Biochemist: A lone tyrosine stands out among the many charged residues of this site, on a hemerythrin domain-containing protein from Pigmentibacter. The target sequence is MDIIKKLINDHHNALALIEKLEKRTQKNDDKTQELVQKLYDEISLHAKSEEKALYKMCEKKNIKLRDIVLEGKIEHSLITRLLEKLISTTPGEDGKFKAILFVLKELLEHHALCDEEEELFPQIKKYFTERELIEMGKFFDDYKEELTVQ

The starting antibody Fv, numbered sequentially along each chain, is VH: QVQLVQSGAEVKETGESLNISCKVSGNIFQTRRISWVRQMPGNGLEWMGRIFPLSGPKNYRPSFQGHVTISADKSTSTAYLQWRSLKASDTAMYYCAREGFMFIFEEGNWIKSIIWGQGTMVTVSS VL: EIVMTQSPLTLPVTPGAPASISCRSSQSLYDDDGDTYFDWYLQKPGQSPQLLIYLGKFRYSGVPDRFSGSGSGTDFTLKISRVEAEDVGVYYCMQRLNYSDFGQGTRLEIK

Predicted complex (target, then binder):
Amino acid sequence: MDIIKKLINDHHNALALIEKLEKRTQKNDDKTQELVQKLYDEISLHAKSEEKALYKMCEKKNIKLRDIVLEGKIEHSLITRLLEKLISTTPGEDGKFKAILFVLKELLEHHALCDEEEELFPQIKKYFTERELIEMGKFFDDYKEELTVQ
Amino acid sequence: QVQLVQSGAEVKETGESLNISCKVSGNIFQTRRISWVRQMPGNGLEWMGRIFPLSGPKNYRPSFQGHVTISADKSTSTAYLQWRSLKASDTAMYYCAREGFMFIFEEGNWIKSIIWGQGTMVTVSS
Amino acid sequence: EIVMTQSPLTLPVTPGAPASISCRSSQSLYDDDGDTYFDWYLQKPGQSPQLLIYLGKFRYSGVPDRFSGSGSGTDFTLKISRVEAEDVGVYYCMQRLNYSDFGQGTRLEIK
């Protein structure tokens, strides 16, 4: 499977976790805490592995791709900050959890659907062969496995 | 590998304060819940409370609320269980546990992960 | 607080024989997706507790397939198809739907 398909699948999985959390913003129970932890890991592993497997190759390829992925790295940094705030915020106390989750969803949708799926990925298909994309997919999985926390 | 290492056994007197620790190896301390479980001599397990370490939410069993304090220090990756004034009934083994989920790439699935400390024996004499 | 009631409290078993431990909760342990927030633990002599079964039916990593969990809502059963010497210890049920509560324990002994 090529890296683009793997990244799109990860985006869907992360957004699905956010949808489950949106129904639970007033619940400080075991399931809500588990979903927050899963969301943190899903996005963090995705972002770190994407930077190593895809963004690094884009930076080497040409200036246009480099500039796009530099913006993507900054977006990853902002998303990570929001995830850290989310996991440290108690659901249901004062509306902060719901507000953080809303902003996180908006930023993640913009980054994943607009900046990557609509803009970056079509450009990548112009500059990399199918075989190269499959090889990047393997590296992406290997990086995720290395980074997986027990 | 992730390990939970608890502080050593304690022998104390009624009315004294105590702070026992649970140090988590690795860099995931703040993203996983830490629970404390009591086991009085000859008795079963009792869940005492839980914390998300990043300044986070605490949940106490009501019978322990106000008697113990659960806390965490991100900079040392250490969770704490504290008493301001020990009772003889606090004589017990105390376990910490870190729980969460781990992603399994071969299955595309999340599985339960839980790691226990070795226990801290606390003996309180009058 | 959810009361977890185990039976029996002591279970002597002949090696190789099956064993069954029951646990009843004072209220339903289903979440809003139908998952059961119920676990089984074993504490072997002198050791920390170890997870056997989570969400009522899933075996934890490394747990032999002779262990199985079943049940729904308020009534749960742990079965061991053939008891081995290493299975000696105290078995606890636990709910984690709201906070956590353990059952009183079932001591499994070899006759």

Structural biologist: That tyrosine is target Y40, and VH T31 rests against it. Every structure and outcome here is computed, not measured. We call the best design so far the template.

Biochemist: What is the predicted effect of VH P57S, in CDR-H2?

Structural biologist: Decline. Proline lies against target T90, whereas serine finds no lasting partner. Neighbours gain contacts, but VH T31 leaves target I87 and VH F52 leaves target Q33. The rigid ring may help position the loop.

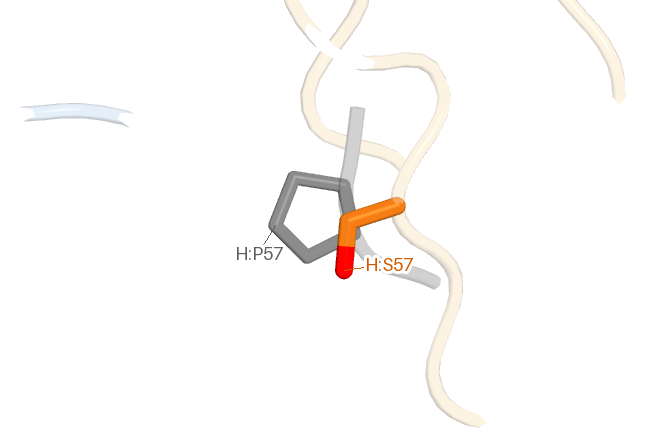
VH P57S with the old binder overlaid on the new pose, old side chain gray and new orange; target residues, blue in close-ups, are too distant to draw. In every panel, a dashed line is a polar contact in that particular model; some don't hold up in repeat predictions, and the text doesn't count them.

Biochemist: Characterise the modelled outcome of VL D32Y/D33F/L97Y.

Structural biologist: Severely impaired binding. In CDR-L1, D32 forms salt bridges with target R24 and K27, and D33 with target K31; L97, in CDR-L3, only grazes target D29. The candidate has no reliable pose. Removing two acids from a basic patch is a plausible cause, but the edits aren't separated.

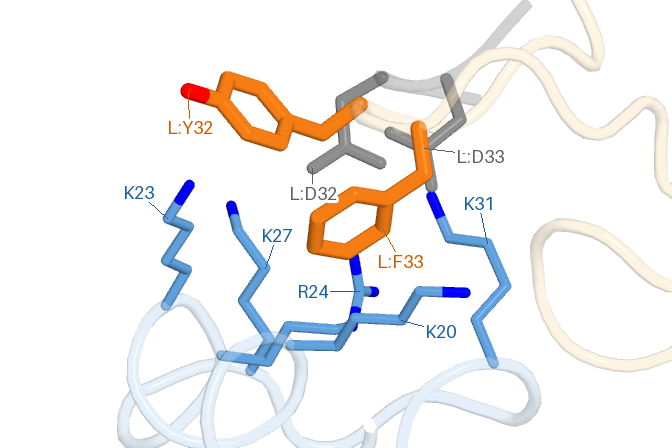
VL D32Y and D33F with target K20, K23, R24, K27 and K31.

Biochemist: VL D31Y and the template are predicted to bind about equally. True or false?

Structural biologist: False; the candidate fares far worse. The aspartate lies against target K31 and pairs with its charge. With tyrosine the model cannot place the antibody confidently, so I can only suspect that the ring is too bulky here.

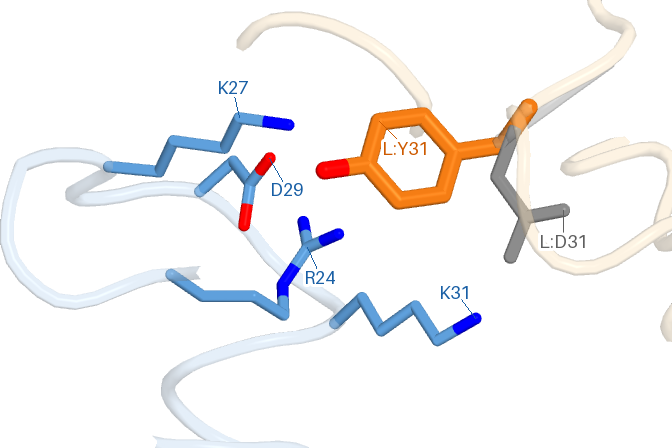
VL D31Y laid onto the earlier pose, with target R24, K27, D29 and K31.

Biochemist: Which way does VH F105V, in CDR-H3, push predicted binding?

Structural biologist: Sharply upward, giving us a new template. Phenylalanine sits against target K144, E145 and T148; valine keeps the first two and trades T148 for D141. A compact side chain may fit this charged helix face better, though that modest exchange hardly explains so large a gain.

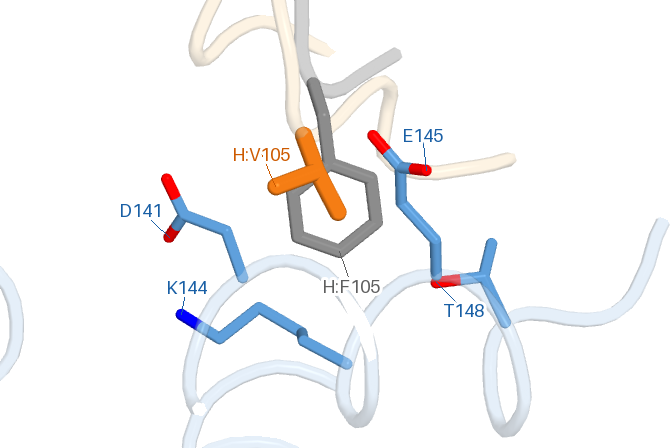
VH F105V with target D141, K144, E145 and T148.

Biochemist: A verdict on the computed effect of VH F101W?

Structural biologist: Improvement, and we carry it forward. Both CDR-H3 rings pack against target E34 and K38, with a backbone hydrogen bond to target Q37. The broader indole probably covers those long side chains better. VH F52 also regains target I87, although three salt bridges to target E34 disappear.

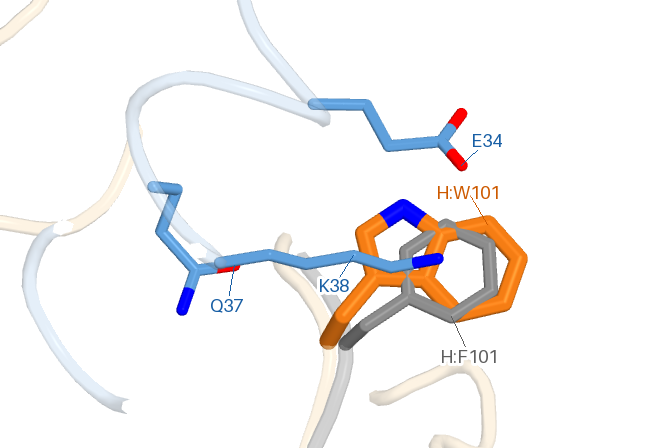
VH F101W with target E34, Q37 and K38.

Biochemist: How would you describe the prediction for VH V105K with VL D31Q/R96Y?

Structural biologist: Much weaker binding, with a shifted pose. The lysine bridges to target D142 but gives up valine's packing on target D141 and K144. The glutamine still touches target K31 and hydrogen-bonds to it. In CDR-L3, tyrosine forfeits arginine's salt bridge to target D30. That loss may matter, but no edit can be blamed alone.

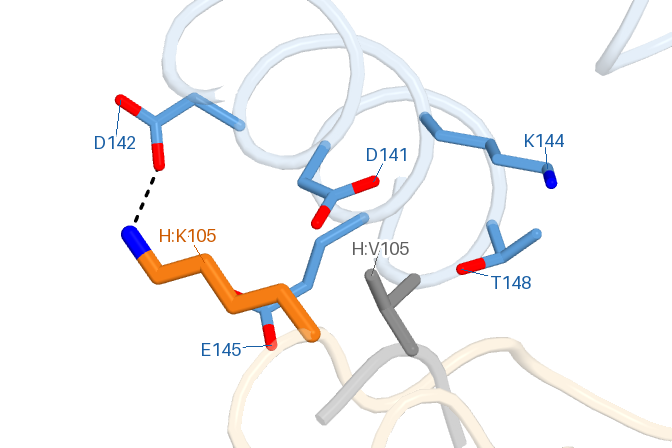
VH V105K with target D141, D142, K144, E145 and T148.

Biochemist: Suppose I claim that VH R33H, in CDR-H1, matches the template in the model.

Structural biologist: False; it does worse. Arginine makes a salt bridge to target D30 and a hydrogen bond to target Q33. Histidine, shorter and mostly neutral, only leans on Q33, which suggests the position needs reach and charge.

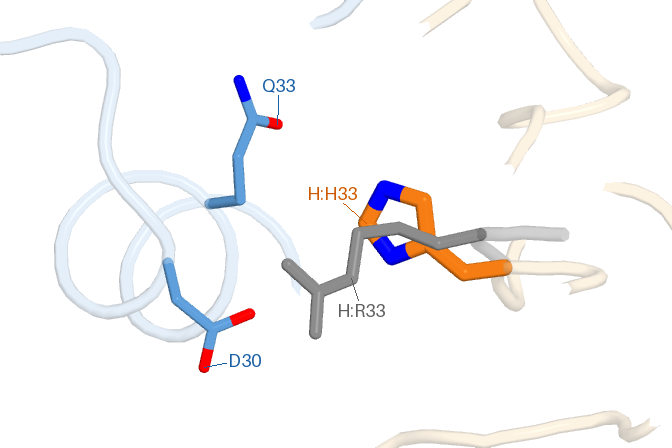
VH R33H with target D30 and Q33.

Biochemist: Where does VH T31N with VL D32E/Y37R take predicted binding?

Structural biologist: Upward, so this becomes the template. Asparagine keeps threonine's contacts with target Y40 and I87 and adds a hydrogen bond to target D41. Glutamate preserves the bridges to target R24 and K27. In CDR-L1, arginine replaces tyrosine's hydrogen bonds to target K31 and E34 with salt bridges to target D30 and E34, despite K31's like charge nearby. The credit belongs to the three together.

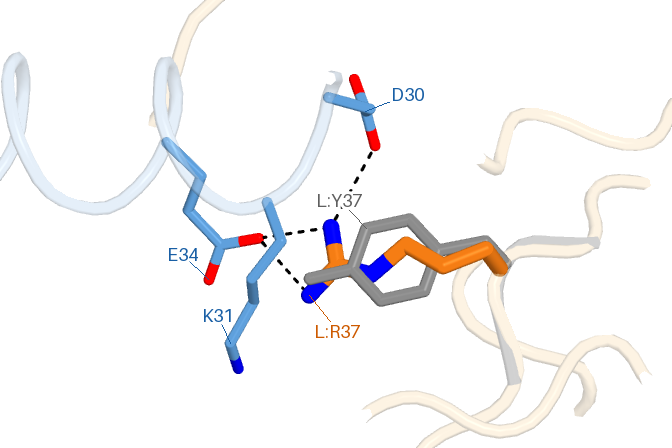
VL Y37R with target D30, K31 and E34.

Biochemist: What change is expected from VL D31Q alone?

Structural biologist: None. The salt bridge to target K31 goes, and glutamine merely brushes target R24, D29 and K31. So the charge looks dispensable in this template, and tyrosine's earlier trouble more likely reflects its shape.

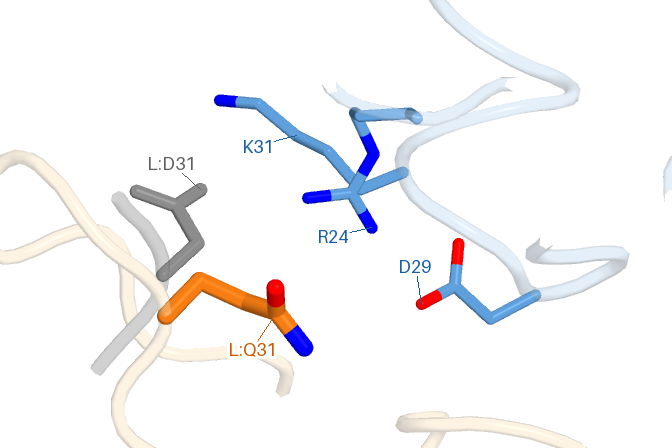
VL D31Q with target R24, D29 and K31.

Biochemist: Characterise the computed outcome of VH W101S.

Structural biologist: Greatly impaired binding. Serine retains the backbone bond to target Q37 and touches target K38, but loses target E34, while VH M102 leaves target T148. With tryptophan ahead of phenylalanine and serine far behind tryptophan, broad coverage seems to be what counts.

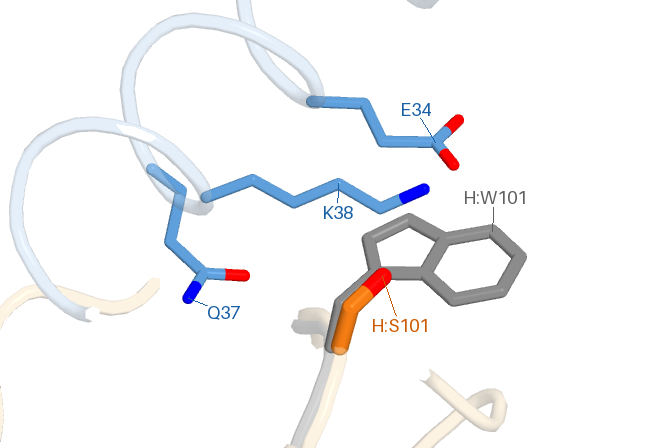
VH W101S with target E34, Q37 and K38.

Biochemist: True or false: VH G56S is predicted to bind about as well as the template.

Structural biologist: True, so the template stays. Glycine skims target S88 and serine skims target T90. This CDR-H2 position appears too peripheral for a small side chain to matter.

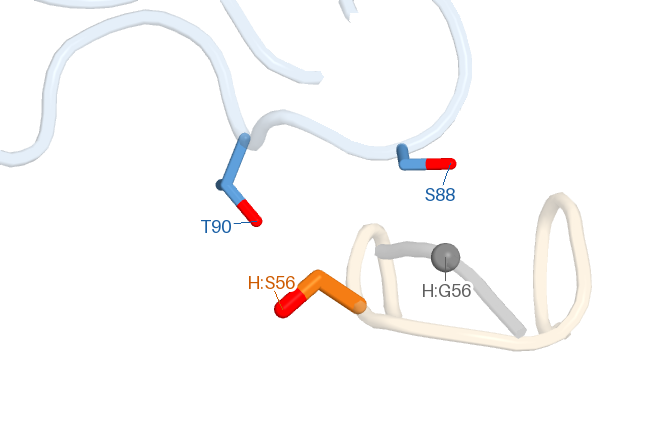
VH G56S with target S88 and T90.

Biochemist: In which direction does VH F52M move modelled binding?

Structural biologist: Nowhere much. The CDR-H2 ring packs against target Q33 and I87, while methionine hardly reaches I87. That packing apparently contributes little, but nothing favors the swap.

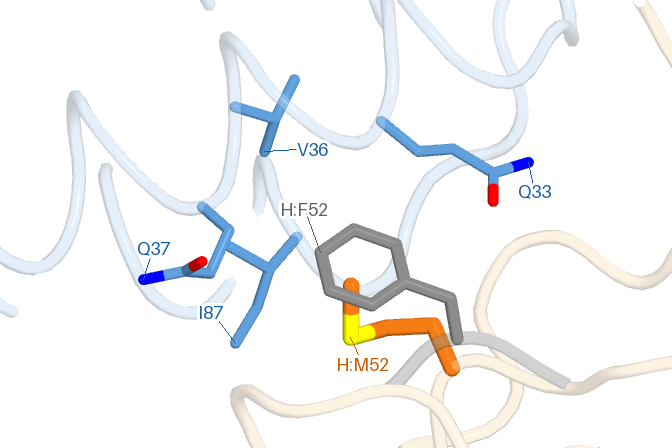
VH F52M with target Q33, V36, Q37 and I87.

Biochemist: Give me a verdict on the predicted effect of VH P53G/W110Y with VL L97K.

Structural biologist: Negligible. Neither proline nor glycine engages the target. In CDR-H3, tyrosine keeps tryptophan's packing on target K38, drops target D41 and gains hydrogen bonds to target E42 and the K38 backbone. Lysine keeps leucine's backbone bond to target D30. The edits may be individually neutral or may cancel; we keep the template.

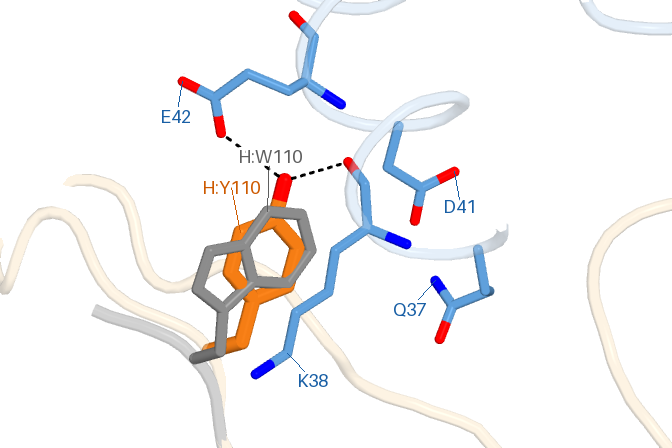
VH W110Y with target Q37, K38, D41 and E42.

Biochemist: What outcome does the model give VL R37T?

Structural biologist: Impaired binding. Arginine bridges target D30 and E34, whereas threonine makes no stable contact, and VH hydrogen bonds to target Q33 also go. A long cation seems useful here, though this doesn't compare arginine with the original tyrosine.

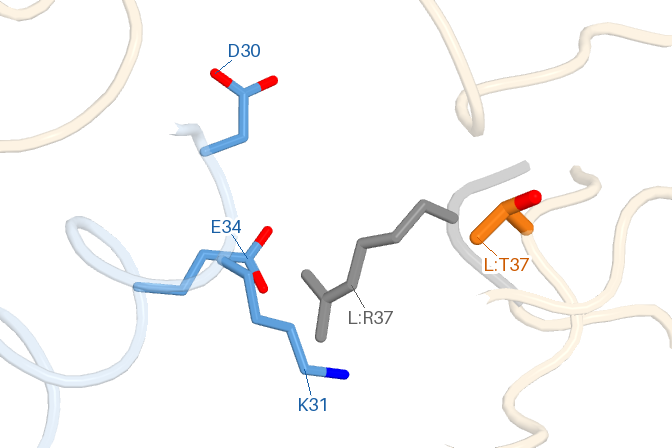
VL R37T with target D30, K31 and E34.

Biochemist: I claim VL L97Y alone leaves predicted binding about level. True?

Structural biologist: True, and the template stands. Leucine's backbone bond to target D30 gives way to a glancing contact with target D29. That tolerance points to the CDR-L1 edits in the earlier aromatic trio, though the template has since changed.

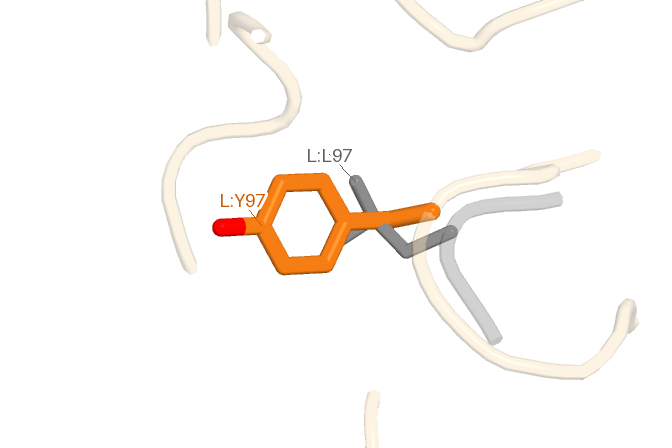
VL L97Y, with no target residue near enough to draw.

Biochemist: Which way does VH R32D/P57S with VL E32D send computed binding?

Structural biologist: Steeply downward. In CDR-H1, arginine packs on target Q37 and bridges to target D41; aspartate loses the bridge and scarcely meets Q37. Serine this time keeps proline's contact with target T90 and hydrogen-bonds to target N28. The shorter VL acid holds target R24 but loses K27. The charge reversal is a reasonable suspect, but P57S also hurts alone, so the blame can't be assigned.

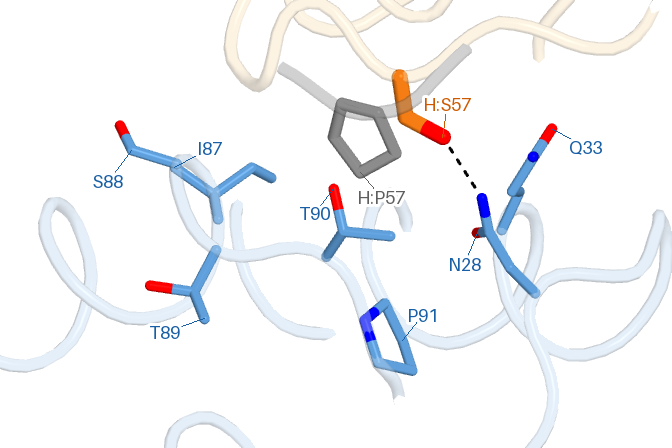
VH P57S with target N28, Q33, I87, S88, T89, T90 and P91.

Biochemist: Which design comes out best overall?

Structural biologist: The one carrying VH T31N/F101W/F105V and VL D32E/Y37R. It is predicted to bind far better than the start, with a confidently modelled interface. Its sequence is VH: QVQLVQSGAEVKETGESLNISCKVSGNIFQNRRISWVRQMPGNGLEWMGRIFPLSGPKNYRPSFQGHVTISADKSTSTAYLQWRSLKASDTAMYYCAREGWMFIVEEGNWIKSIIWGQGTMVTVSS VL: EIVMTQSPLTLPVTPGAPASISCRSSQSLYDEDGDTRFDWYLQKPGQSPQLLIYLGKFRYSGVPDRFSGSGSGTDFTLKISRVEAEDVGVYYCMQRLNYSDFGQGTRLEIK

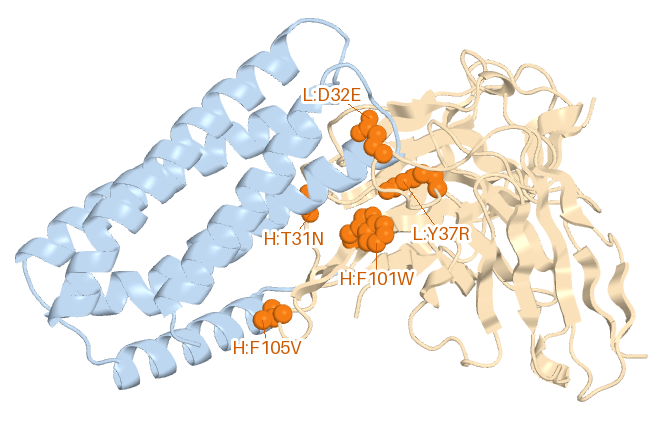
The whole final complex, target pale blue and binder pale orange, with side chains that differ from the start as orange spheres.

Biochemist: So what does this target want from a binder?

Structural biologist: The predictions favor a broad aromatic at VH 101, over target E34 and K38, and compact valine at VH 105, against target D141, K144 and E145. They favor arginine at VH 33 and VL 37, facing the target's acidic D30 and E34, and proline at VH 57, beside target T90.

With evidence only from grouped edits, they also support arginine at VH 32 and VL 96, asparagine at VH 31 near target Y40 and D41, and acids at VL 32 and 33 facing target R24, K27 and K31. VH 52, VH 56 and VL 97 tolerate the substitutions tried, and VL 31 accepts glutamine.

They argue against a small residue at VH 101, shortening the arginines that reach target D30, and putting aromatic rings in place of the CDR-L1 acids.